# Redesigning a Minibinder Against a DUF4365 Domain Protein

Our target today is a DUF4365 domain-containing protein from Mycobacteriales.

Target sequence: MAEAASLPLTDQIGRFGVFYVRSLLAQAGVAHSETSGGEDHLAVDVFVNFPSGACVVQVKAGTKARNKDGSITVPVNEDWKTKWAANALPVYLVYVHLEKAPPPDWIGHENLQTVVHAKALWAQVNHVSGTSVGLPRHNQLTADTFALWAEAFDDPVAWGRAAIA

Starting binder, 72 residues: SMDREIRQMVKGADAKGLRRAMEMLEGIMAVFRKQIAMNKAAGDDARTAMIEAKLKASERAHELFKEALEAL

In silico complex, binder last:
């Protein structure tokens, strides 16, 4: 009997997280590509194209507990901070929170619908001053988020408004 | 004007929201500084000037959010 699965769990989690983000980009109709395997010196997973410009995304995924205020704190190392700060494009860190730990439970196939048991939070990480990044509860990544990311090139007021809301 | 819009926006804002706005602007300012350096090196004066104007607007916005935070 041949086994279908071959990825270690950590790789499986990472792949699911990237595909979750890419599914949102597809839903939004936003052109993107994934970086090639073995190009880890870039510290990014997805390159995103807007008509107005471009950005890059680093994806993390896991079952990390939410803080009491609903945010997620992601520890970051100096190597990541250096690579992100050197990037000439906006860099977004996305954490895909898996609500259920076992892989068979990540997607529920129900009678009338399929449910993906994941939510994603984001933060811009071009300038990280500490050893961790806070991903606020209100920064949920959805298909609507990418319009805000595209506005970063043209309207600092729009950025401020989103942060305060 | 941008100044008027931001001053209206910060009415009723809490410290957490103002710090988030400042952090997001700091990230964008860093990107603009990198792009200015690249376009200067390429000799593209028109793009350099355009991005410098965006950087200045972002710096002004950042100042106004900082003022609002300090007033709390």
């Amino acid at each position: 009997m041949a086994e279908a699965a071959s990825l270690p769990l950590t790789d499986q989690i990472g792949r699911f997280g990237v595909f979750y983000v890419r599914s949102l980009l597809a839903q939004a109709g936003v052109a993107h590509s994934e970086t090639s395997g073995g190009e880890d010196h870039l510290a990014v997973d997805v390159f995103v194209n807007f008509p107005s410009g471009a950005c890059v995304v680093q994806v993390k995924a896991g079952t990390k507990a939410r803080n009491k205020d609903g945010s997620i704190t992601v520890p970051v190392n100096e190597d990541w901070k250096t690579k992100w700060a050197a990037n000439a494009l906006p860099v977004y860190l996305v954490y895909v929170h898996l609500e259920k730990a076992p892989p068979p439970d990540w997607i529920g196939h129900e009678n009338l619908q399929t449910v993906v048991h994941a939510k994603a939070l984001w933060a811009q990480v071009n300038h990280v001053s500490g050893t961790s990044v806070g991903l606020p509860r209100h920064n949920q990544l959805t298909a609507d988020t990418f319009a805000l990311w595209a506005e970063a090139f043209d309207d600092p007021v729009a950025w401020g408004r989103a942060a305060i809301a | 004007s941008m100044d008027r819009e931001i001053r209206q926006m910060v009415k009723g804002a809490d410290a957490k929201g103002l710090r988030r706005a400042m952090e997001m602007l700091e990230g964008i300012m860093a990107v603009f500084r990198k792009q200015i350096a690249m376009n200067k090196a390429a000799g593209d004066d028109a793009r350099t000037a355009m991005i410098e104007a965006k950087l200045k607007a972002s710096e002004r916005a950042h100042e106004l959010f900082k003022e609002a935070l300090e007033a709390l």

Everything I say about structure and binding is computed from models, and none of it has been tested at the bench.

## 1. R20->E with I28->W

Both mutations sit on the binder's helix 2. In the starting binder, R20 lies against the target's P136 and A163, and its side chain hydrogen-bonds to the backbone of A163. I28 rests on the target's A152, while its own backbone hydrogen-bonds to Q124.

Scoring of R20->E plus I28->W against the target places the pair above the starting binder, a plain predicted gain. Both mutations are carried forward.

In the model, E20 keeps only P136. W28 spreads over the target's P90, Q124, A152 and F153. Elsewhere, M2 and I6 let go of V157, and M24 lets go of A163. The larger aromatic surface at 28 may be what pays, but the two mutations arrive together, so neither can claim the gain.

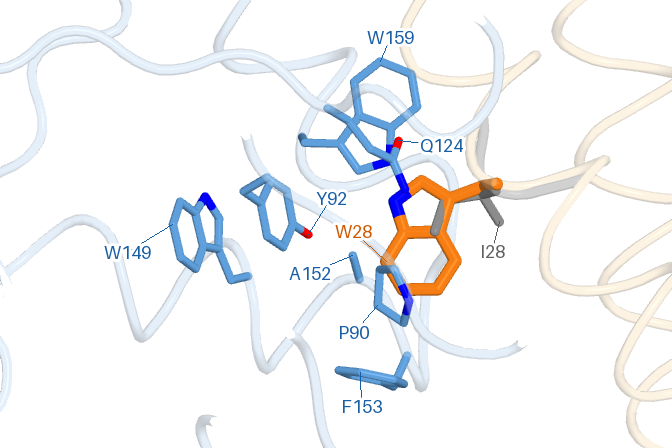
Close-up of I28->W, with the old side chain in gray, the new one in orange, and the target's P90, Q124, A152 and F153 among the residues in blue. Each close-up shows one of several predicted models, with close polar atoms joined by dashes; the discussion ignores those that don't recur across predictions.

## 2. M9->L

M9 is on helix 1. In the current lead it touches the target's R161 and I164, one a charged residue with a long aliphatic stretch, the other purely greasy.

Introduced into this binder, M9->L is predicted to be a neutral change for binding. The current lead stays as it is, with M9.

L9 meets the same two residues, R161 and I164. Nearby, I6 regains V157 and F65 gains G160, yet the prediction doesn't move. One greasy side chain replaces another of similar size, which probably explains the tie.

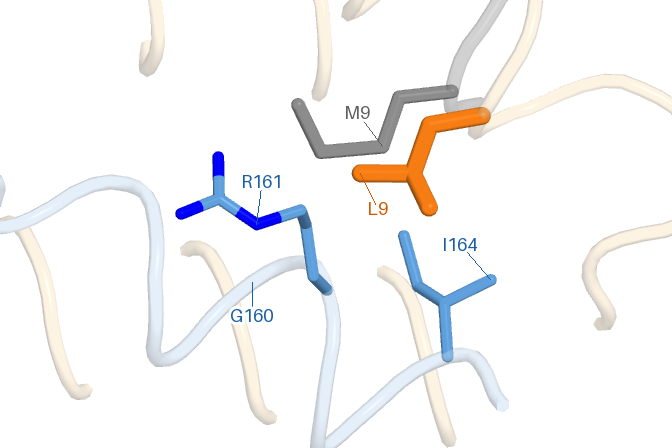
Close-up of M9->L, with the target's G160, R161 and I164.

## 3. W28->Y

Back to position 28 on helix 2. The tryptophan there covers the target's P90, Q124, A152 and F153. Tyrosine is also aromatic, but smaller, and it carries a hydroxyl.

Looked at W28->Y today. Predicted call: enhances binding, by a plain margin. Y28 replaces W28 in the current lead, alongside E20.

Y28 keeps all four of those neighbors and adds the target's W159. Its side chain also hydrogen-bonds to Y92 and to the backbone of W149. M2, E5 and I6 all now reach V157, while E20 loses P136, A21 loses I164 and F32 loses P156. The likely reason for the gain is that tyrosine stays aromatic while its hydroxyl satisfies polar groups within a mostly greasy patch.

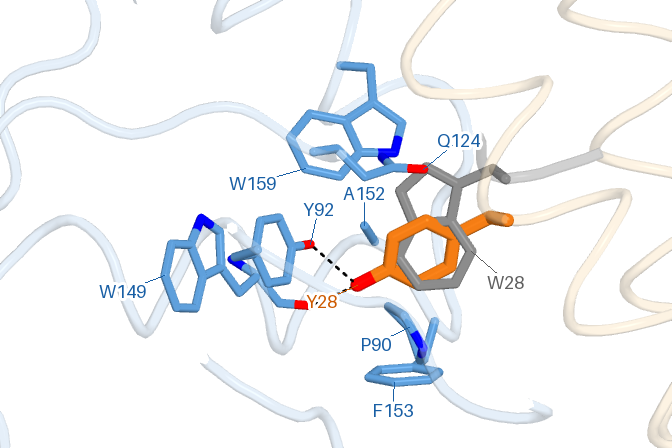
Close-up of W28->Y, with the target's P90, Y92, Q124, W149, A152, F153 and W159.

## 4. E5->Q with A13->T

E5, on helix 1, forms a salt bridge with the target's R161 and rests on V157. A13, in the loop between helices 1 and 2, sits against I164.

The interaction between the target and the E5->Q plus A13->T variant is predicted to suffer, and by a large margin. Neither mutation is kept.

Q5 still touches V157, but the salt bridge is gone. T13 still meets I164. Further off, Y28 loses its hydrogen bond to the backbone of W149, and M24 loses the one its backbone makes to Q124. Glutamine has no charge to offer R161, so the missing salt bridge is a reasonable suspect. With two mutations at once, though, it's only a suspect.

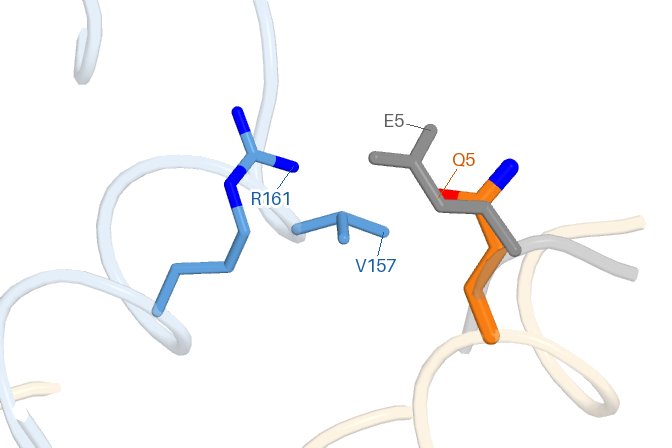
Close-up of E5->Q, with the target's V157 and R161.

## 5. A21->L with A57->V

Here two small residues grow. A21, on helix 2, makes only slight contact with the target's W159, G160 and A163. A57, on helix 3, grazes P156.

It is the A21->L plus A57->V variant whose binding to the target is assessed here, and that binding is predicted to be far weaker than that of the current lead. Both alanines stay.

The model doesn't settle on a trustworthy placement for this variant, so there are no new contacts to read. Added bulk where the helices run close to the target could cause crowding, but that's a guess, and we can't tell which mutation does the harm.

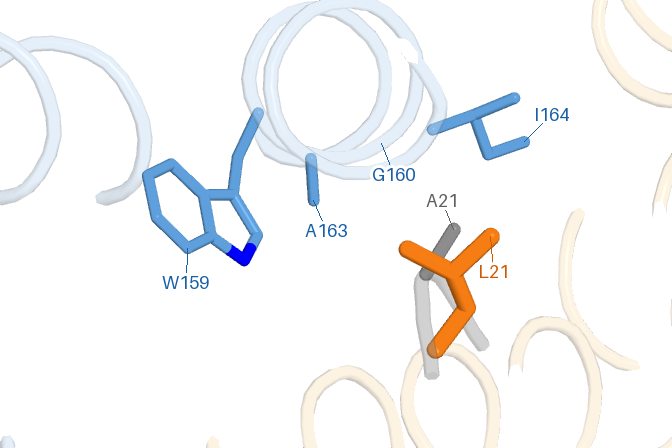
Close-up of A21->L, with the target's W159, G160, A163 and I164.

## 6. M9->L, now beside Y28

This is the same mutation as in design 2, in a different setting. With Y28 in place, M9 touches more of the target: V157 and G160 as well as R161 and I164.

Scoring of M9->L against the target now places it well below the current lead, as a prediction. M9 stays.

L9 reaches R161 and I164 but not V157 or G160. E5 also loses V157, L25 loses P156, and M24's backbone loses its hydrogen bond to Q124. In design 2, M9 had no wider contact to give up; here it does. That may be why the same swap now costs so much, though the contacts don't fully account for so large a drop.

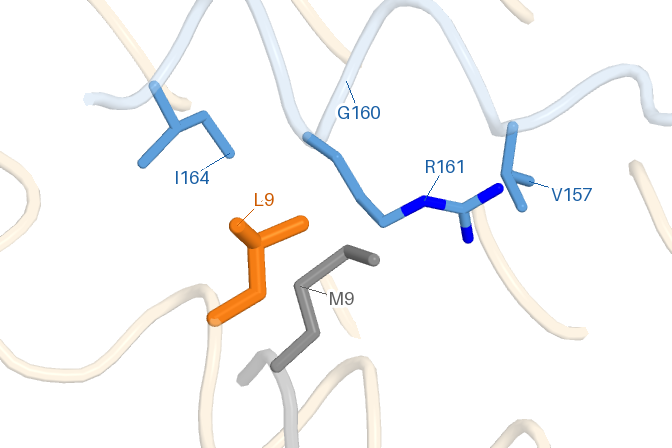
Close-up of M9->L, with the target's V157, G160, R161 and I164.

## 7. S58->Y

S58 is on helix 3. It's a small polar residue that makes only marginal contact with the target's P156.

Introduced into this binder, S58->Y is predicted to be a large improvement for binding. The current lead now carries E20, Y28 and Y58.

Y58 lies against the target's P156 and W159. Its side chain hydrogen-bonds to W159 and to the backbone of A152. The one loss is M9's contact with V157. An aromatic ring with a hydroxyl probably suits a spot that offers both greasy surface and polar partners, where serine was too short to use either well.

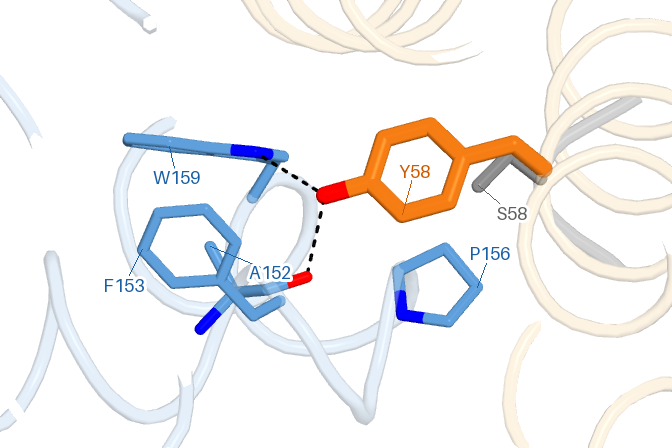
Close-up of S58->Y, with the target's A152, F153, P156 and W159.

## 8. E5->Q with Y58->L

E5 again holds its salt bridge to the target's R161 and its contact with V157. Y58 has the contacts we just saw, with P156, W159 and the backbone of A152.

Looked at E5->Q with Y58->L today. Predicted call: reduces binding, and severely. The current lead keeps E5 and Y58.

No reliable pose comes out of the model, so there are no replacement contacts to compare. Glutamine gives up the charge and leucine gives up the hydroxyl and the ring, so either could plausibly hurt. This design can't divide the blame.

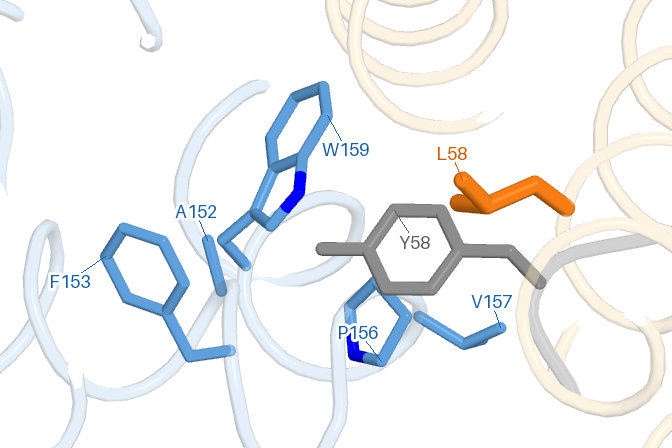
Close-up of Y58->L, with the target's A152, F153, P156, V157 and W159.

## 9. M9->A

In the current lead, M9 on helix 1 covers the target's G160, R161 and I164. Alanine cuts that side chain down to a single methyl group.

The interaction between the target and the M9->A variant is predicted to suffer badly. M9 stays.

A9 touches only G160. Around it, E5 loses its salt bridge to R161, M2 loses V157 and A13 loses I164. K54 and Y58 pick up hydrogen bonds to the target's backbone, at F153 and D155, without rescuing the prediction. The simplest reading is that alanine is too small to fill the space.

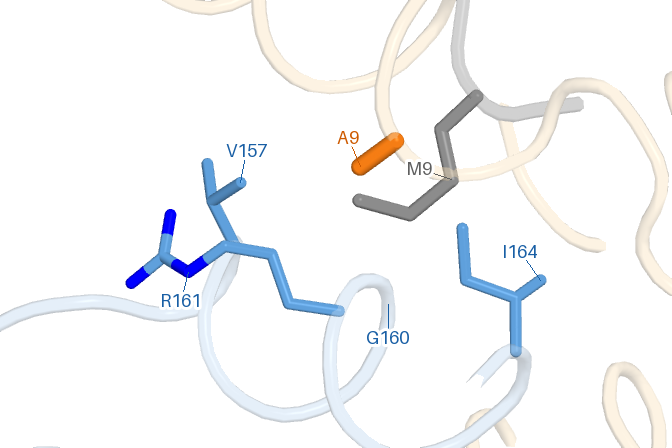
Close-up of M9->A, with the target's V157, G160, R161 and I164.

## 10. Y58->M

This one tests position 58 on its own. Y58 touches the target's P156 and W159, and hydrogen-bonds to W159 and to the backbone of A152. Methionine is long and greasy, with no ring and no hydroxyl.

It is the Y58->M variant whose binding to the target is assessed here, and that binding is predicted to be far weaker than that of the current lead. Y58 stays.

M58 keeps P156 and loses everything else the tyrosine had. E5 also loses V157, M9 loses G160, and E20 loses a hydrogen bond to H138. Greasy length alone doesn't seem to be enough here; the ring, the hydroxyl or both appear to matter.

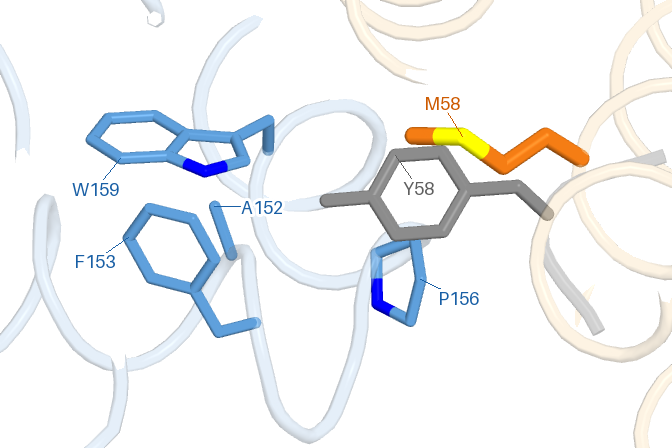
Close-up of Y58->M, with the target's A152, F153, P156 and W159.

## 11. F65->L

F65, near the end of helix 3, lies against the target's G160 and I164.

Scoring of F65->L against the target places it far below the current lead, again as a prediction. F65 stays.

L65 keeps just a faint contact with I164 and none with G160. M2 shifts from V157 to P156, A13 loses I164 while A21 gains it, and E20 loses A163. Leucine is greasy too, so the likely shortfall is the size of the phenyl ring.

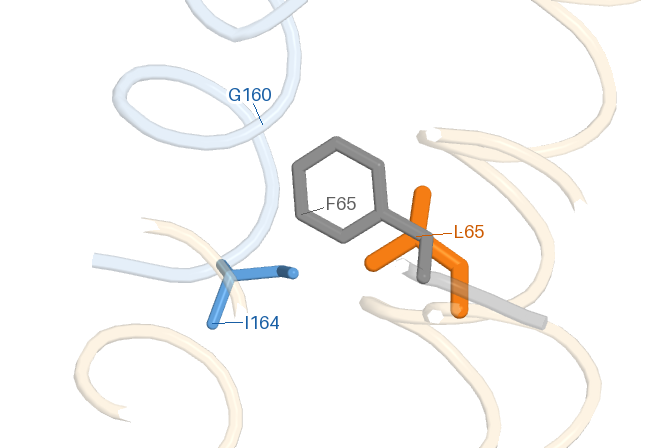
Close-up of F65->L, with the target's G160 and I164.

## 12. M24->Q

M24 is on helix 2. Its side chain sits among the target's W122, Q124 and W159, and its backbone hydrogen-bonds to Q124.

Introduced into this binder, M24->Q is predicted to be a severe setback for binding. M24 stays.

Q24 keeps the backbone hydrogen bond and adds one from its side chain, also to Q124. It still touches W159 but loses W122, and Y58 loses both its contacts with W159. So an extra hydrogen bond doesn't compensate. The probable reason is that a polar side chain is a poor match for a pocket lined with tryptophans.

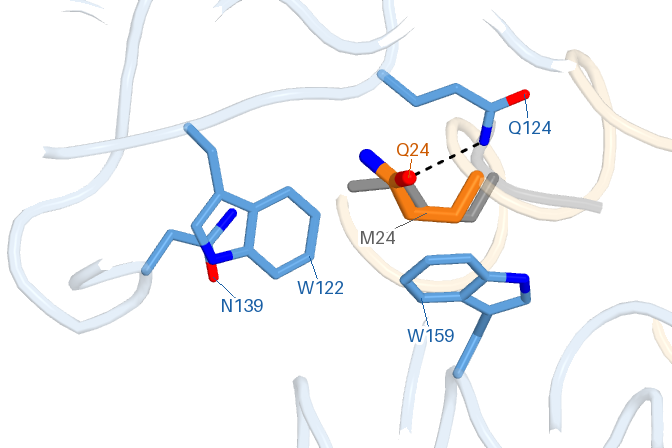
Close-up of M24->Q, with the target's W122, Q124, N139 and W159.

## 13. M9->E

Position 9 once more, with M9 against the target's G160, R161 and I164. Glutamate brings a negative charge close to R161, which is positive.

Looked at M9->E today. Predicted call: reduces binding, by a large margin. M9 stays.

E9 touches R161 but forms no salt bridge in the model, and it loses G160 and I164. E5's salt bridge to R161 disappears as well, along with M2's contact with V157 and E20's with A163. A charged side chain likely fits poorly where greasy contact is needed.

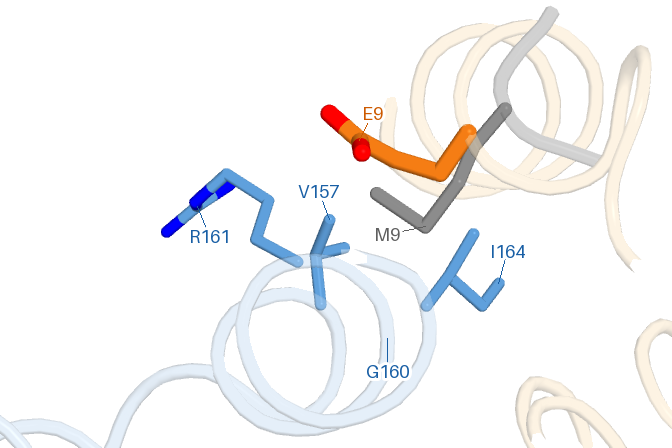
Close-up of M9->E, with the target's V157, G160, R161 and I164.

## 14. M2->R with K34->L

M2, at the start of helix 1, touches the target's V157. K34, on helix 2, lies along A86 and A88, and its side chain hydrogen-bonds to the backbone of A85.

The interaction between the target and the M2->R plus K34->L variant is predicted to suffer heavily. Both original residues stay.

R2 moves to P156. L34 keeps A86 and A88 but loses the hydrogen bond, since leucine has no polar group to make one. That loss may contribute, but so may the charge at position 2, and the pair doesn't separate them.

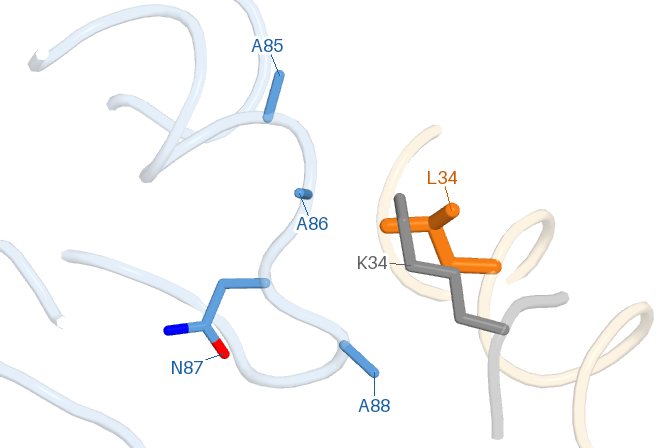
Close-up of K34->L, with the target's A85, A86, N87 and A88.

## 15. E5->L with M24->K

E5 has its salt bridge to the target's R161 and its contact with V157. M24 has W122, Q124 and W159.

It is the E5->L plus M24->K variant whose binding to the target is assessed here, and that binding is predicted to be far weaker than that of the current lead. E5 and M24 stay.

The modeled placement is too uncertain to supply new contacts. One mutation removes a charge that has a partner, and the other puts a charge among greasy neighbors. Either could hurt, and their shares can't be separated.

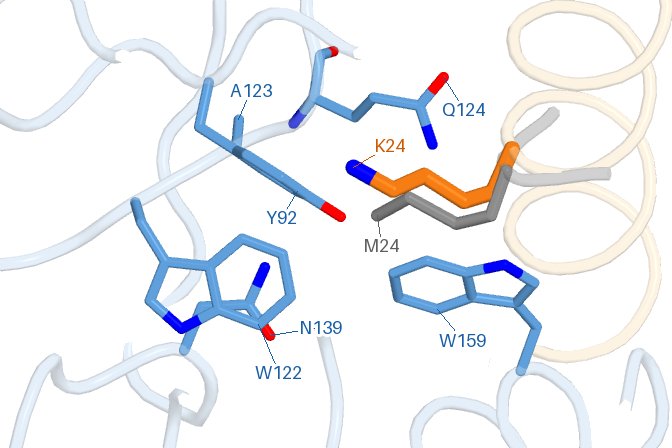
Close-up of M24->K, with the variant laid onto the earlier design's pose and the target's Y92, W122, A123, Q124, N139 and W159.

## 16. F32->P

F32 is in the middle of helix 2, where it touches the target's F153.

Scoring of F32->P against the target places it far below the current lead, as a prediction. F32 stays.

There's no dependable pose to inspect. Proline is a well-known helix breaker, so the damage probably reaches beyond the lost phenyl ring to the helix itself.

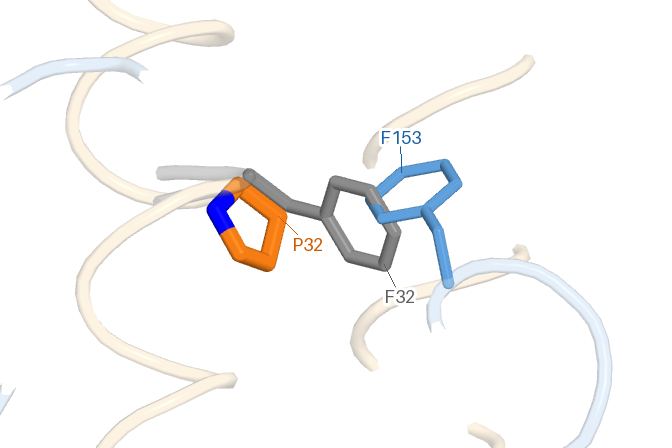
Close-up of F32->P, with the target's F153.

## The final design

The overall best is the lead from design 7. It differs from the starting binder by R20->E, I28->Y and S58->Y, and its predicted binding is far stronger than the start's.

Final binder: SMDREIRQMVKGADAKGLREAMEMLEGYMAVFRKQIAMNKAAGDDARTAMIEAKLKAYERAHELFKEALEAL

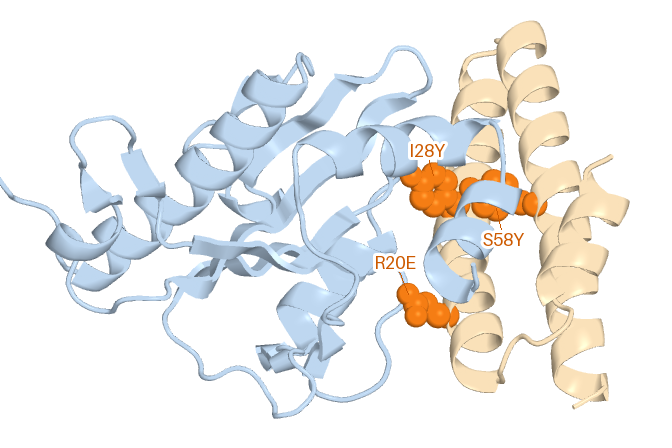
The whole final complex, with the target in pale blue, the binder in pale orange, and the side chains that differ from the start as orange spheres.

## What this target wants from a binder

The predictions favor tyrosine at positions 28 and 58, around the target's W159. At 28, tyrosine beats tryptophan directly. At 58, it beats serine and methionine in single swaps. Both spots seem to want a ring plus a hydroxyl.

Around the target's G160, R161 and I164, they favor methionine at 9 and phenylalanine at 65. Alanine and glutamate both fail at 9, while leucine is neutral in one setting and costly in another. Leucine also falls short at 65.

At 24, they favor a greasy methionine beside W122 and W159. Glutamine fails there alone, and lysine fails in company with a change at E5.

Keeping E5 opposite R161 looks wise, since every variant without it does far worse, but each carried a second mutation. The same caution covers M2, A13, A21, K34 and A57. E20 is also unproven by itself, because it arrived with W28.

What to avoid, then, is polar or charged side chains in the greasy pockets, shrinking the large side chains that fill them, and proline within helix 2.